Tuning a minibinder against a Roadblock/LAMTOR2 domain protein

The target is a Roadblock/LAMTOR2 domain-containing protein from Nitrososphaerota: MLLTPPQYIVLNKVCESILNVNKKICFAAVINERGRVLQSKDRMGIIDCMPTTKQDMFFMEYSLRQNMRKEFDDDFGDVRYTYTEREKETLFTFPLDNHLIIIACRSGVNPVSFSRKIISIIDQCKIKLDLEKNIDGRLEKQSGRWICK

The starting design is a 92-residue minibinder: SLEKIYEKAKSQPFNLKNVKEAVKEVVDYFESKGVIESKQAKQRKKDIDKLSPKEMKIFIRGFFNELLDMGFETKKEKITLQNMRDYFLSNL

Structure prediction before any mutation:
Amino acid sequence: MLLTPPQYIVLNKVCESILNVNKKICFAAVINERGRVLQSKDRMGIIDCMPTTKQDMFFMEYSLRQNMRKEFDDDFGDVRYTYTEREKETLFTFPLDNHLIIIACRSGVNPVSFSRKIISIIDQCKIKLDLEKNIDGRLEKQSGRWICK
Amino acid sequence: SLEKIYEKAKSQPFNLKNVKEAVKEVVDYFESKGVIESKQAKQRKKDIDKLSPKEMKIFIRGFFNELLDMGFETKKEKITLQNMRDYFLSNL
Repeated sequence: MLLTPPQYIVLNKVCESILNVNKKICFAAVINERGRVLQSKDRMGIIDCMPTTKQDMFFMEYSLRQNMRKEFDDDFGDVRYTYTEREKETLFTFPLDNHLIIIACRSGVNPVSFSRKIISIIDQCKIKLDLEKNIDGRLEKQSGRWICK
Repeated sequence: SLEKIYEKAKSQPFNLKNVKEAVKEVVDYFESKGVIESKQAKQRKKDIDKLSPKEMKIFIRGFFNELLDMGFETKKEKITLQNMRDYFLSNL
């Protein structure tokens, strides 16, 4: 689904806000269901230094894995976050509707407290995204409902 | 066509007004292809008019990248959209 100009601006603000949480954050990206990067900030140039094909594989793997995890949402509930601790970096993911936020931090960050901060930022942005969807006039909210006027 | 939109954009001075006009023509093109509904196209063009240069860069990156996920009738159309995205992002 194509987003509106205000919605793309909110996604960029998410990336900016995330980078301001901690200096150890190397990059933040928002990807869609197909692994396409919609917005990103790369403070250290870690991703930009990779060959394009390796970058594509990196983001595609995350999108595919997230789609596979959604198959169990009815059984275990929605994924709140994941992280993978590597020697140099800890990589976090956070679902946001049909998008996925990917964050790389240098090692040493407390993953639980860090994730709680990121979730707070995401929740604030989700409220703004829902408002922009209503203003666009495309959505009647379904269950629990507003009628879009 | 997308190629005509891109050639026109390149032939004009690079400024925010001309970029907005070109991006609105891209919206019209994808409306004509049924990718964007007419009511949505009208609202997006209004939103585009309000964008600052920084906001236009943010919008073009996201919007053009999502359009590139759509099916294209020809490889030339996809390449033209890629080139147009890169042209605007490098100069904004």

The site centres on the target's N-terminus, where Leu2 leads into a helix carrying Pro5, Pro6, Tyr8, Ile9 and Asn12. Alongside lie a loop with Asn32, Arg34, Arg36 and Val37, and a strand with Leu38 and Gln39. The binder meets this surface mainly with its third and fourth helices.

Every structure and outcome here is computed, and none is measured. Each mutant makes one or two swaps in the parent, meaning the best binder so far, and is compared with it.

Could you tell me whether Glu66Tyr improves affinity for the target?

Prediction: No, affinity holds steady. In the binder's fourth helix, Glu66 packs against the target's Leu2, Tyr8 and Leu38 and hydrogen bonds to Tyr8. Tyrosine keeps only Leu2 and adds Met1. Other contacts shift too: the binder's Ile36 and Leu67 leave the target's Leu2, while its Gln40 arrives there. Gains and losses may cancel, and the parent stays.

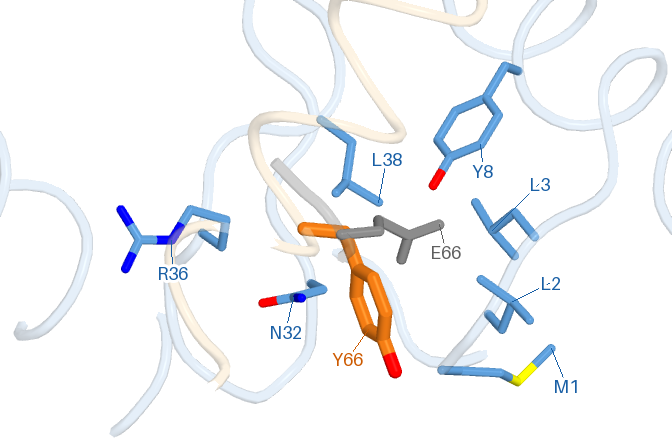
Glu66Tyr near the target's Met1, Leu2 and Tyr8, with the old side chain gray, the new one orange and target residues blue. Dashes in these pictures mark polar contacts in a single prediction; some don't hold up in repeat predictions, and the text doesn't count them.

Does Gln40Asp make this binder stickier?

Prediction: No, about equally sticky. Gln40, in the binder's third helix, has no lasting contact with the target. Aspartate forms a salt bridge with the target's last residue, Lys149, while the binder's Ile58 slips off the target's Tyr8. A charge pair at a chain end may be too mobile to add much, and the swap is dropped.

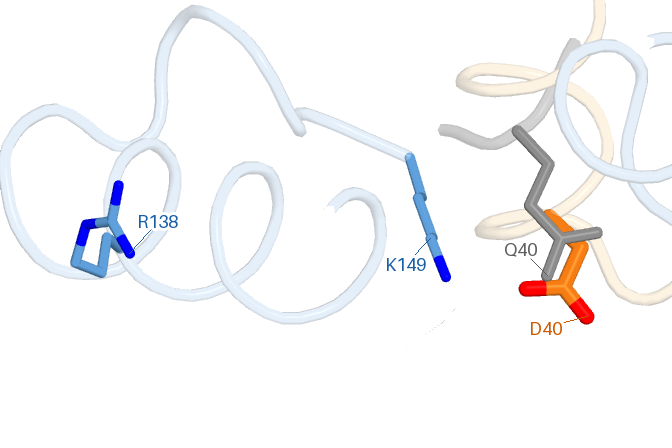
Gln40Asp with the target's Arg138 and Lys149.

What does Glu66Met do to complex formation?

Prediction: Complex formation is strongly disfavoured. Methionine is flexible like glutamate, but it is uncharged and a poor substitute in the hydrogen bond to the target's Tyr8. No reliable bound arrangement emerges, so there are no new contacts to inspect. The lost bond alone cannot explain this, since the tyrosine mutant also lacks it. Glu66 stays.

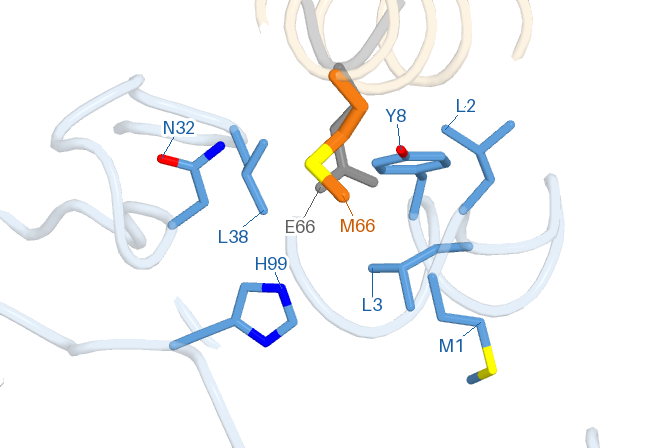
Glu66Met with the target's Leu2, Tyr8, Asn32 and Leu38.

Is the effect of Asp47Arg on affinity enhancing, neutral or detrimental?

Prediction: Neutral. Asp47, in the binder's third helix, rests against the target's Pro5 and Pro6. Arginine keeps both contacts and reaches far enough to form salt bridges with the target's Glu132 and Asp136. Such pairs often barely repay the cost of shedding water and fixing a long side chain, which may be the case here. The parent is unchanged.

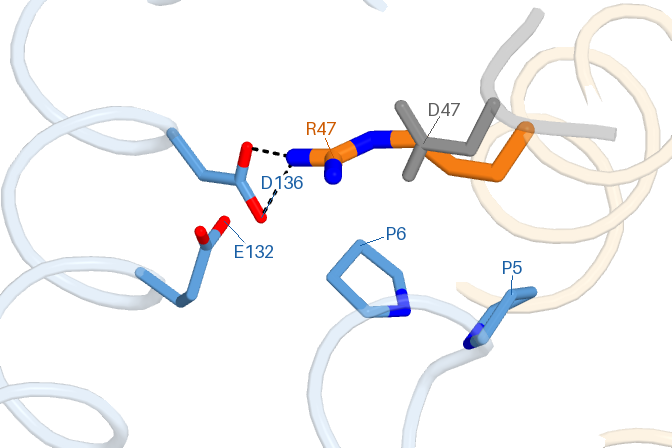
Asp47Arg with the target's Pro5, Pro6, Glu132 and Asp136.

Is Glu66Phe worth synthesizing for tighter binding?

Prediction: No, it probably binds far worse. A nonpolar ring replaces the carboxylate beside the target's Leu2, Tyr8 and Leu38, and the model cannot dock the mutant convincingly. Phenylalanine differs from the tolerated tyrosine only by a hydroxyl, so bulk alone seems an unlikely cause. Polarity may matter, though the tyrosine's contacts show no hydrogen bond to confirm it. The swap is discarded.

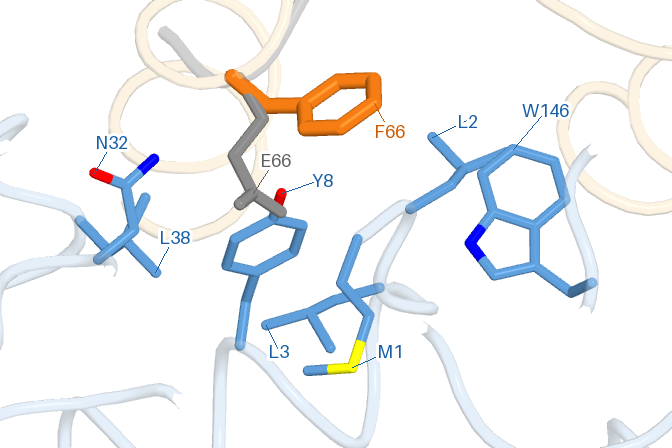
Glu66Phe with the target's Leu2, Tyr8, Leu38 and Trp146.

What happens to binding with Arg44Glu and Gly62Leu together?

Prediction: Binding stays put. In the binder's third helix, Arg44 hydrogen bonds to the backbone of the target's Leu2; glutamate gives that up and packs on Pro5. In the fourth helix, Gly62 only grazes the target, whereas leucine packs against its Tyr8 and Leu38. But the binder's Ile58 loses its Tyr8 contact and its backbone bond to the target's Gln39. The leucine may simply displace a neighbour, though the two swaps cannot be judged separately. Neither is kept.

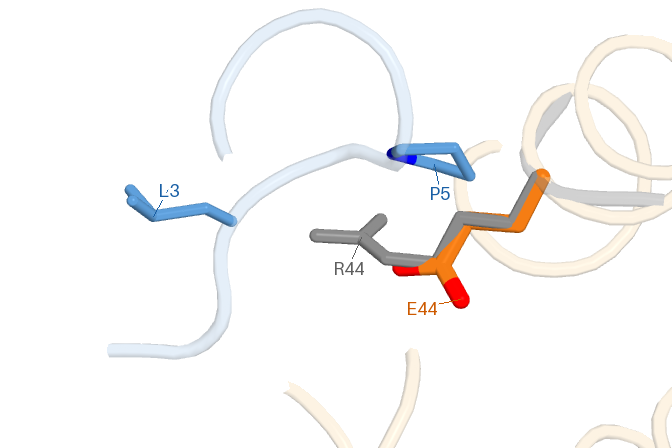
Arg44Glu with the target's Leu3 and Pro5, the old binder overlaid on the new pose.

Would Glu66Leu improve affinity for the target?

Prediction: No, affinity drops sharply. Leucine might seem a natural partner for the target's Leu2 and Leu38, but it removes the carboxylate that bonds to Tyr8, and no trustworthy complex is found. As with methionine and phenylalanine, offering a greasy side chain to greasy neighbours is evidently not enough. The parent keeps Glu66.

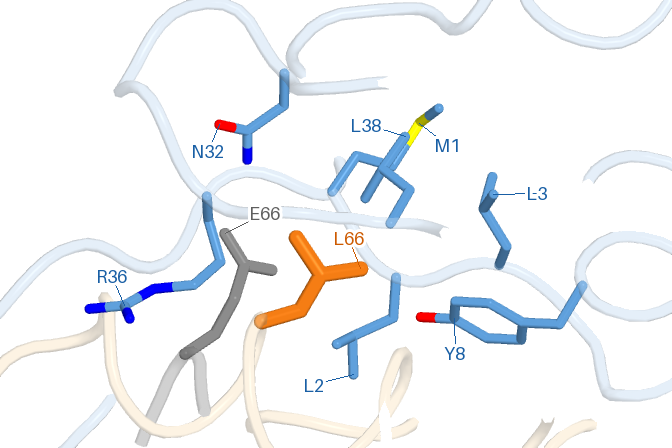
Glu66Leu with the target's Leu2, Tyr8, Asn32 and Leu38.

Do Asn65Ala and Glu66Val make the binder stickier?

Prediction: No, about as sticky as the parent. Asn65, in the binder's fourth helix, packs on the target's Arg36 and hydrogen bonds to the Val37 backbone; alanine hardly reaches either. Valine at 66 keeps only the target's Leu2. Meanwhile the binder's Asp69 trades its hydrogen bond with the target's Asn32 for a salt bridge with Arg34. So a nonpolar residue can be tolerated at 66, perhaps because valine is small, or because of the accompanying alanine. Neither swap carries forward.

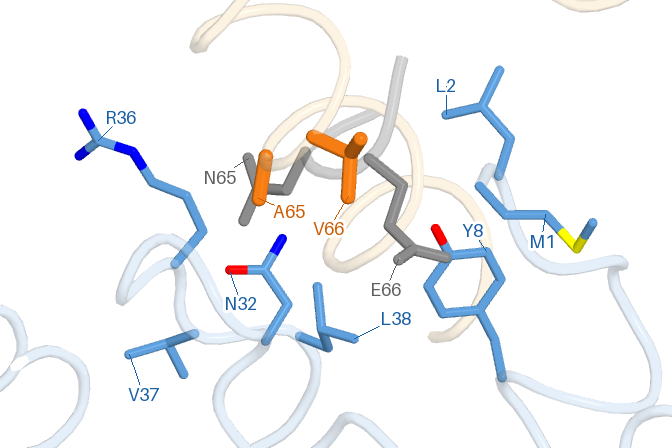
Asn65Ala and Glu66Val with the target's Leu2, Tyr8, Arg36 and Val37.

How does Ile58Tyr affect complex formation?

Prediction: Complex formation is essentially unaffected. Ile58, in the binder's fourth helix, packs against the target's Tyr8, Ile9 and Asn12, and its backbone hydrogen bonds to Gln39. Tyrosine retains Asn12 and the backbone bond but loses Tyr8 and Ile9. The contacts do not explain why this loss costs so little. Isoleucine stays.

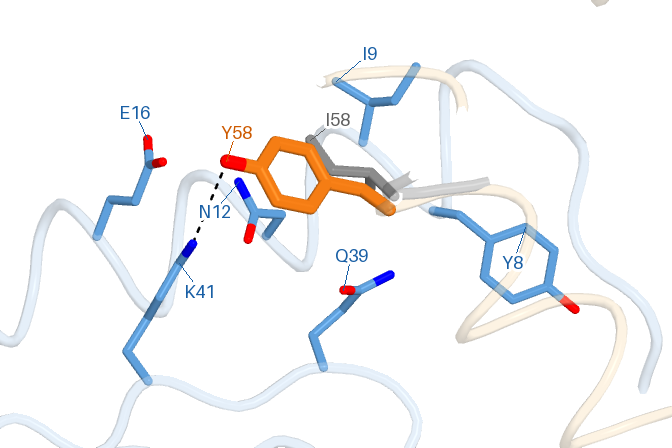
Ile58Tyr with the target's Tyr8, Ile9, Asn12 and Gln39.

How would you classify Asp69Thr: enhancing, neutral or detrimental?

Prediction: Enhancing. At the end of the binder's fourth helix, Asp69 hydrogen bonds to the target's Asn32 and forms a salt bridge with Arg36. Threonine gives up both, but keeps the packing on Arg34 and Arg36 and a backbone bond to Arg34. The binder's Leu68 gains a backbone bond to the target's Arg36, and its Glu66 shifts its packing from the target's Tyr8 to Met1. A compact, neutral side chain may let the helix end settle more comfortably against this loop. This mutant becomes the parent.

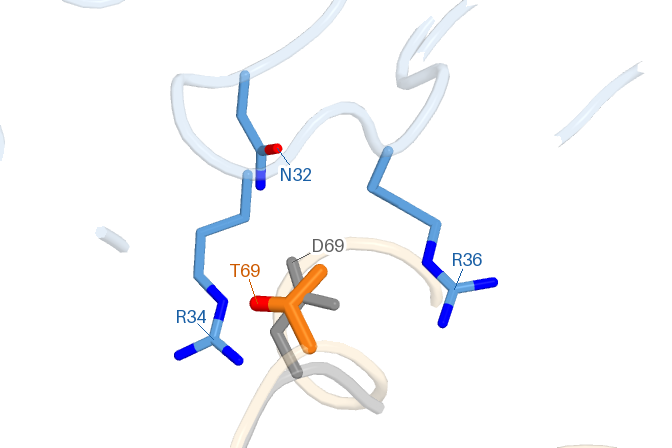
Asp69Thr with the target's Asn32, Arg34 and Arg36.

Is the double mutant Leu51Gln, Glu55Phe worth making for tighter binding?

Prediction: No, it is likely to bind much worse. Leu51, in the loop between the binder's third and fourth helices, packs on the target's Pro5, and Glu55, early in the fourth helix, lies against the target's Ile9. The mutant makes the first position polar and the second bulky and nonpolar, and no credible bound structure results. Either swap, or both, could be responsible, and both are dropped.

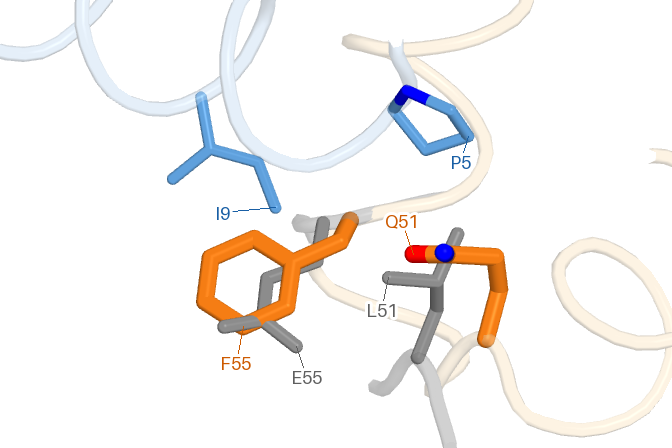
Leu51Gln and Glu55Phe with the target's Pro5 and Ile9.

What happens to binding with Leu51Pro?

Prediction: Binding decreases. Proline still touches the target's Pro5, and the binder's Phe59 gains the target's Thr4, but the binder's Asp47 loses the target's Pro6. Proline is shorter than leucine and restricts the backbone, so it may reshape the loop and loosen the fit over the two prolines. Leu51 stays.

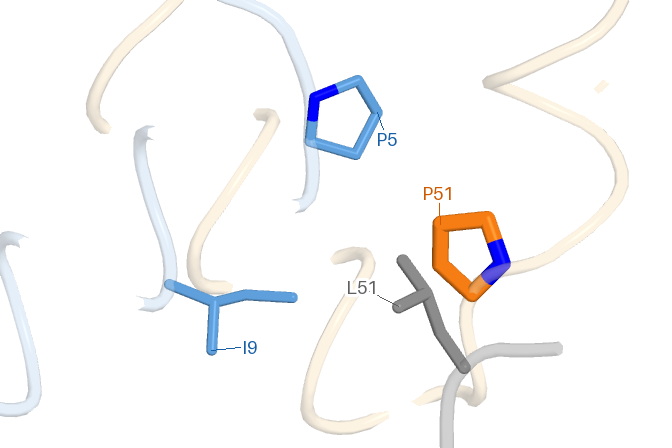
Leu51Pro with the target's Pro5 and Ile9.

Could you tell me whether Asp47Glu and Glu66Asp together improve affinity?

Prediction: Yes, affinity improves. Both swaps keep their charge and change length by one carbon. Glu47 packs on the target's Pro5 and Pro6, as aspartate does. In the current parent, Glu66 hydrogen bonds to both Tyr8 and Asn32 of the target. Asp66 keeps these bonds and the packing on Leu2 and Leu38, while exchanging Met1 for packing on Tyr8. The binder's Leu68 now packs on the target's Arg36 instead of bonding to it. The shorter acid may fit more snugly, but neither swap is tested alone, so the credit goes to the pair. Both enter the parent.

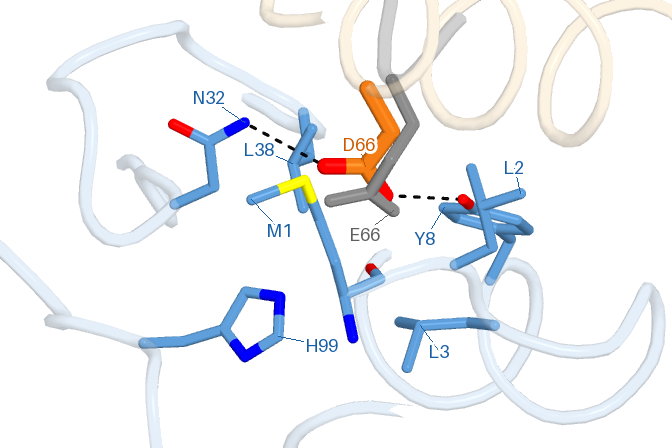
Glu66Asp with the target's Leu2, Tyr8, Asn32 and Leu38.

Does Glu47Tyr make the binder stickier?

Prediction: Yes, stickier. Glu47 touches only the target's Pro5 and Pro6. Tyrosine keeps both, adds Thr4, Gly137 and Trp146, and hydrogen bonds to the Gly137 backbone. The binder's Leu51 now also packs on the target's Trp146, and its Glu55 gains a hydrogen bond to that tryptophan and a salt bridge with the target's Lys141. Aromatic rings pack well against proline, and this one seems to link the target's N-terminal helix with its C-terminal loop more closely than the charged residues tried here. This mutant is the new parent.

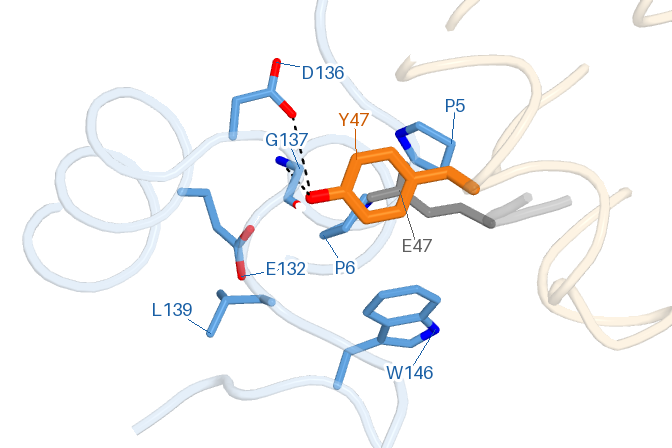
Glu47Tyr with the target's Pro5, Pro6, Gly137 and Trp146.

What do Phe63Val and Asn65Asp do to complex formation?

Prediction: They leave it about the same. Both sit in the binder's fourth helix. Valine at 63 still packs on the target's Leu2 and Tyr8, despite being smaller. Aspartate at 65 exchanges the bond to the target's Val37 backbone for packing, a backbone bond and a salt bridge with Arg36. The binder's Asp66, however, loses its packing on the target's Tyr8. The changes may offset one another, and neither swap is kept.

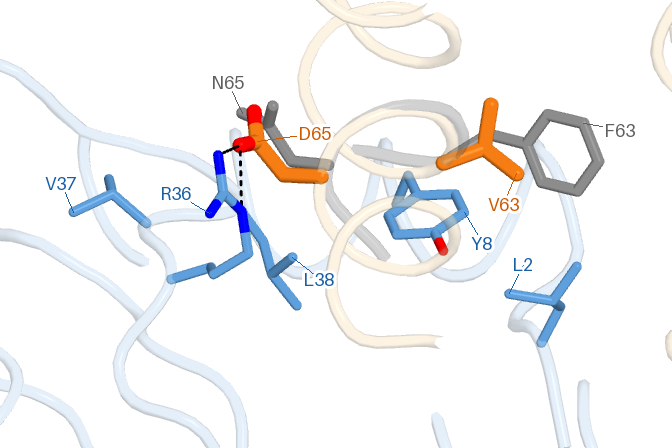
Phe63Val and Asn65Asp with the target's Leu2, Tyr8, Arg36 and Val37.

The best design overall carries Asp47Tyr, Glu66Asp and Asp69Thr. Its interface is modelled with confidence, and it is predicted to bind far better than the start: SLEKIYEKAKSQPFNLKNVKEAVKEVVDYFESKGVIESKQAKQRKKYIDKLSPKEMKIFIRGFFNDLLTMGFETKKEKITLQNMRDYFLSNL

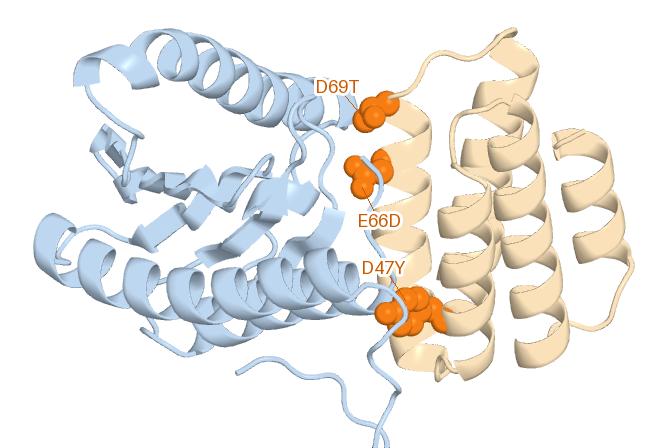
The final complex, with the target pale blue, the binder pale orange and side chains that differ from the start as orange spheres.

So what does this target want? The predictions favour a nonpolar cover for its N-terminus. The binder's Ile36, Phe63, Leu67 and Met70 gather around the target's Leu2, while the binder's Ile58 and Phe59 cover the first target helix. At binder position 47 they favour tyrosine, with a ring for the target's prolines and a hydroxyl that can reach its Gly137 backbone. Beside it, the binder's Leu51 and Glu55 engage the target's Trp146.

At binder position 66, the best designs have an acid that bonds to the target's Tyr8 and Asn32, with aspartate arriving as half of a pair. At 69, facing the target's Arg34 and Arg36, neutral threonine is preferred to aspartate.

The predictions argue against methionine, leucine or phenylalanine at binder position 66, proline at 51, and glutamine at 51 combined with phenylalanine at 55. They also give little reason to chase salt bridges for their own sake, since mutants that add them at binder positions 40, 47 and 65 show no predicted gain in binding.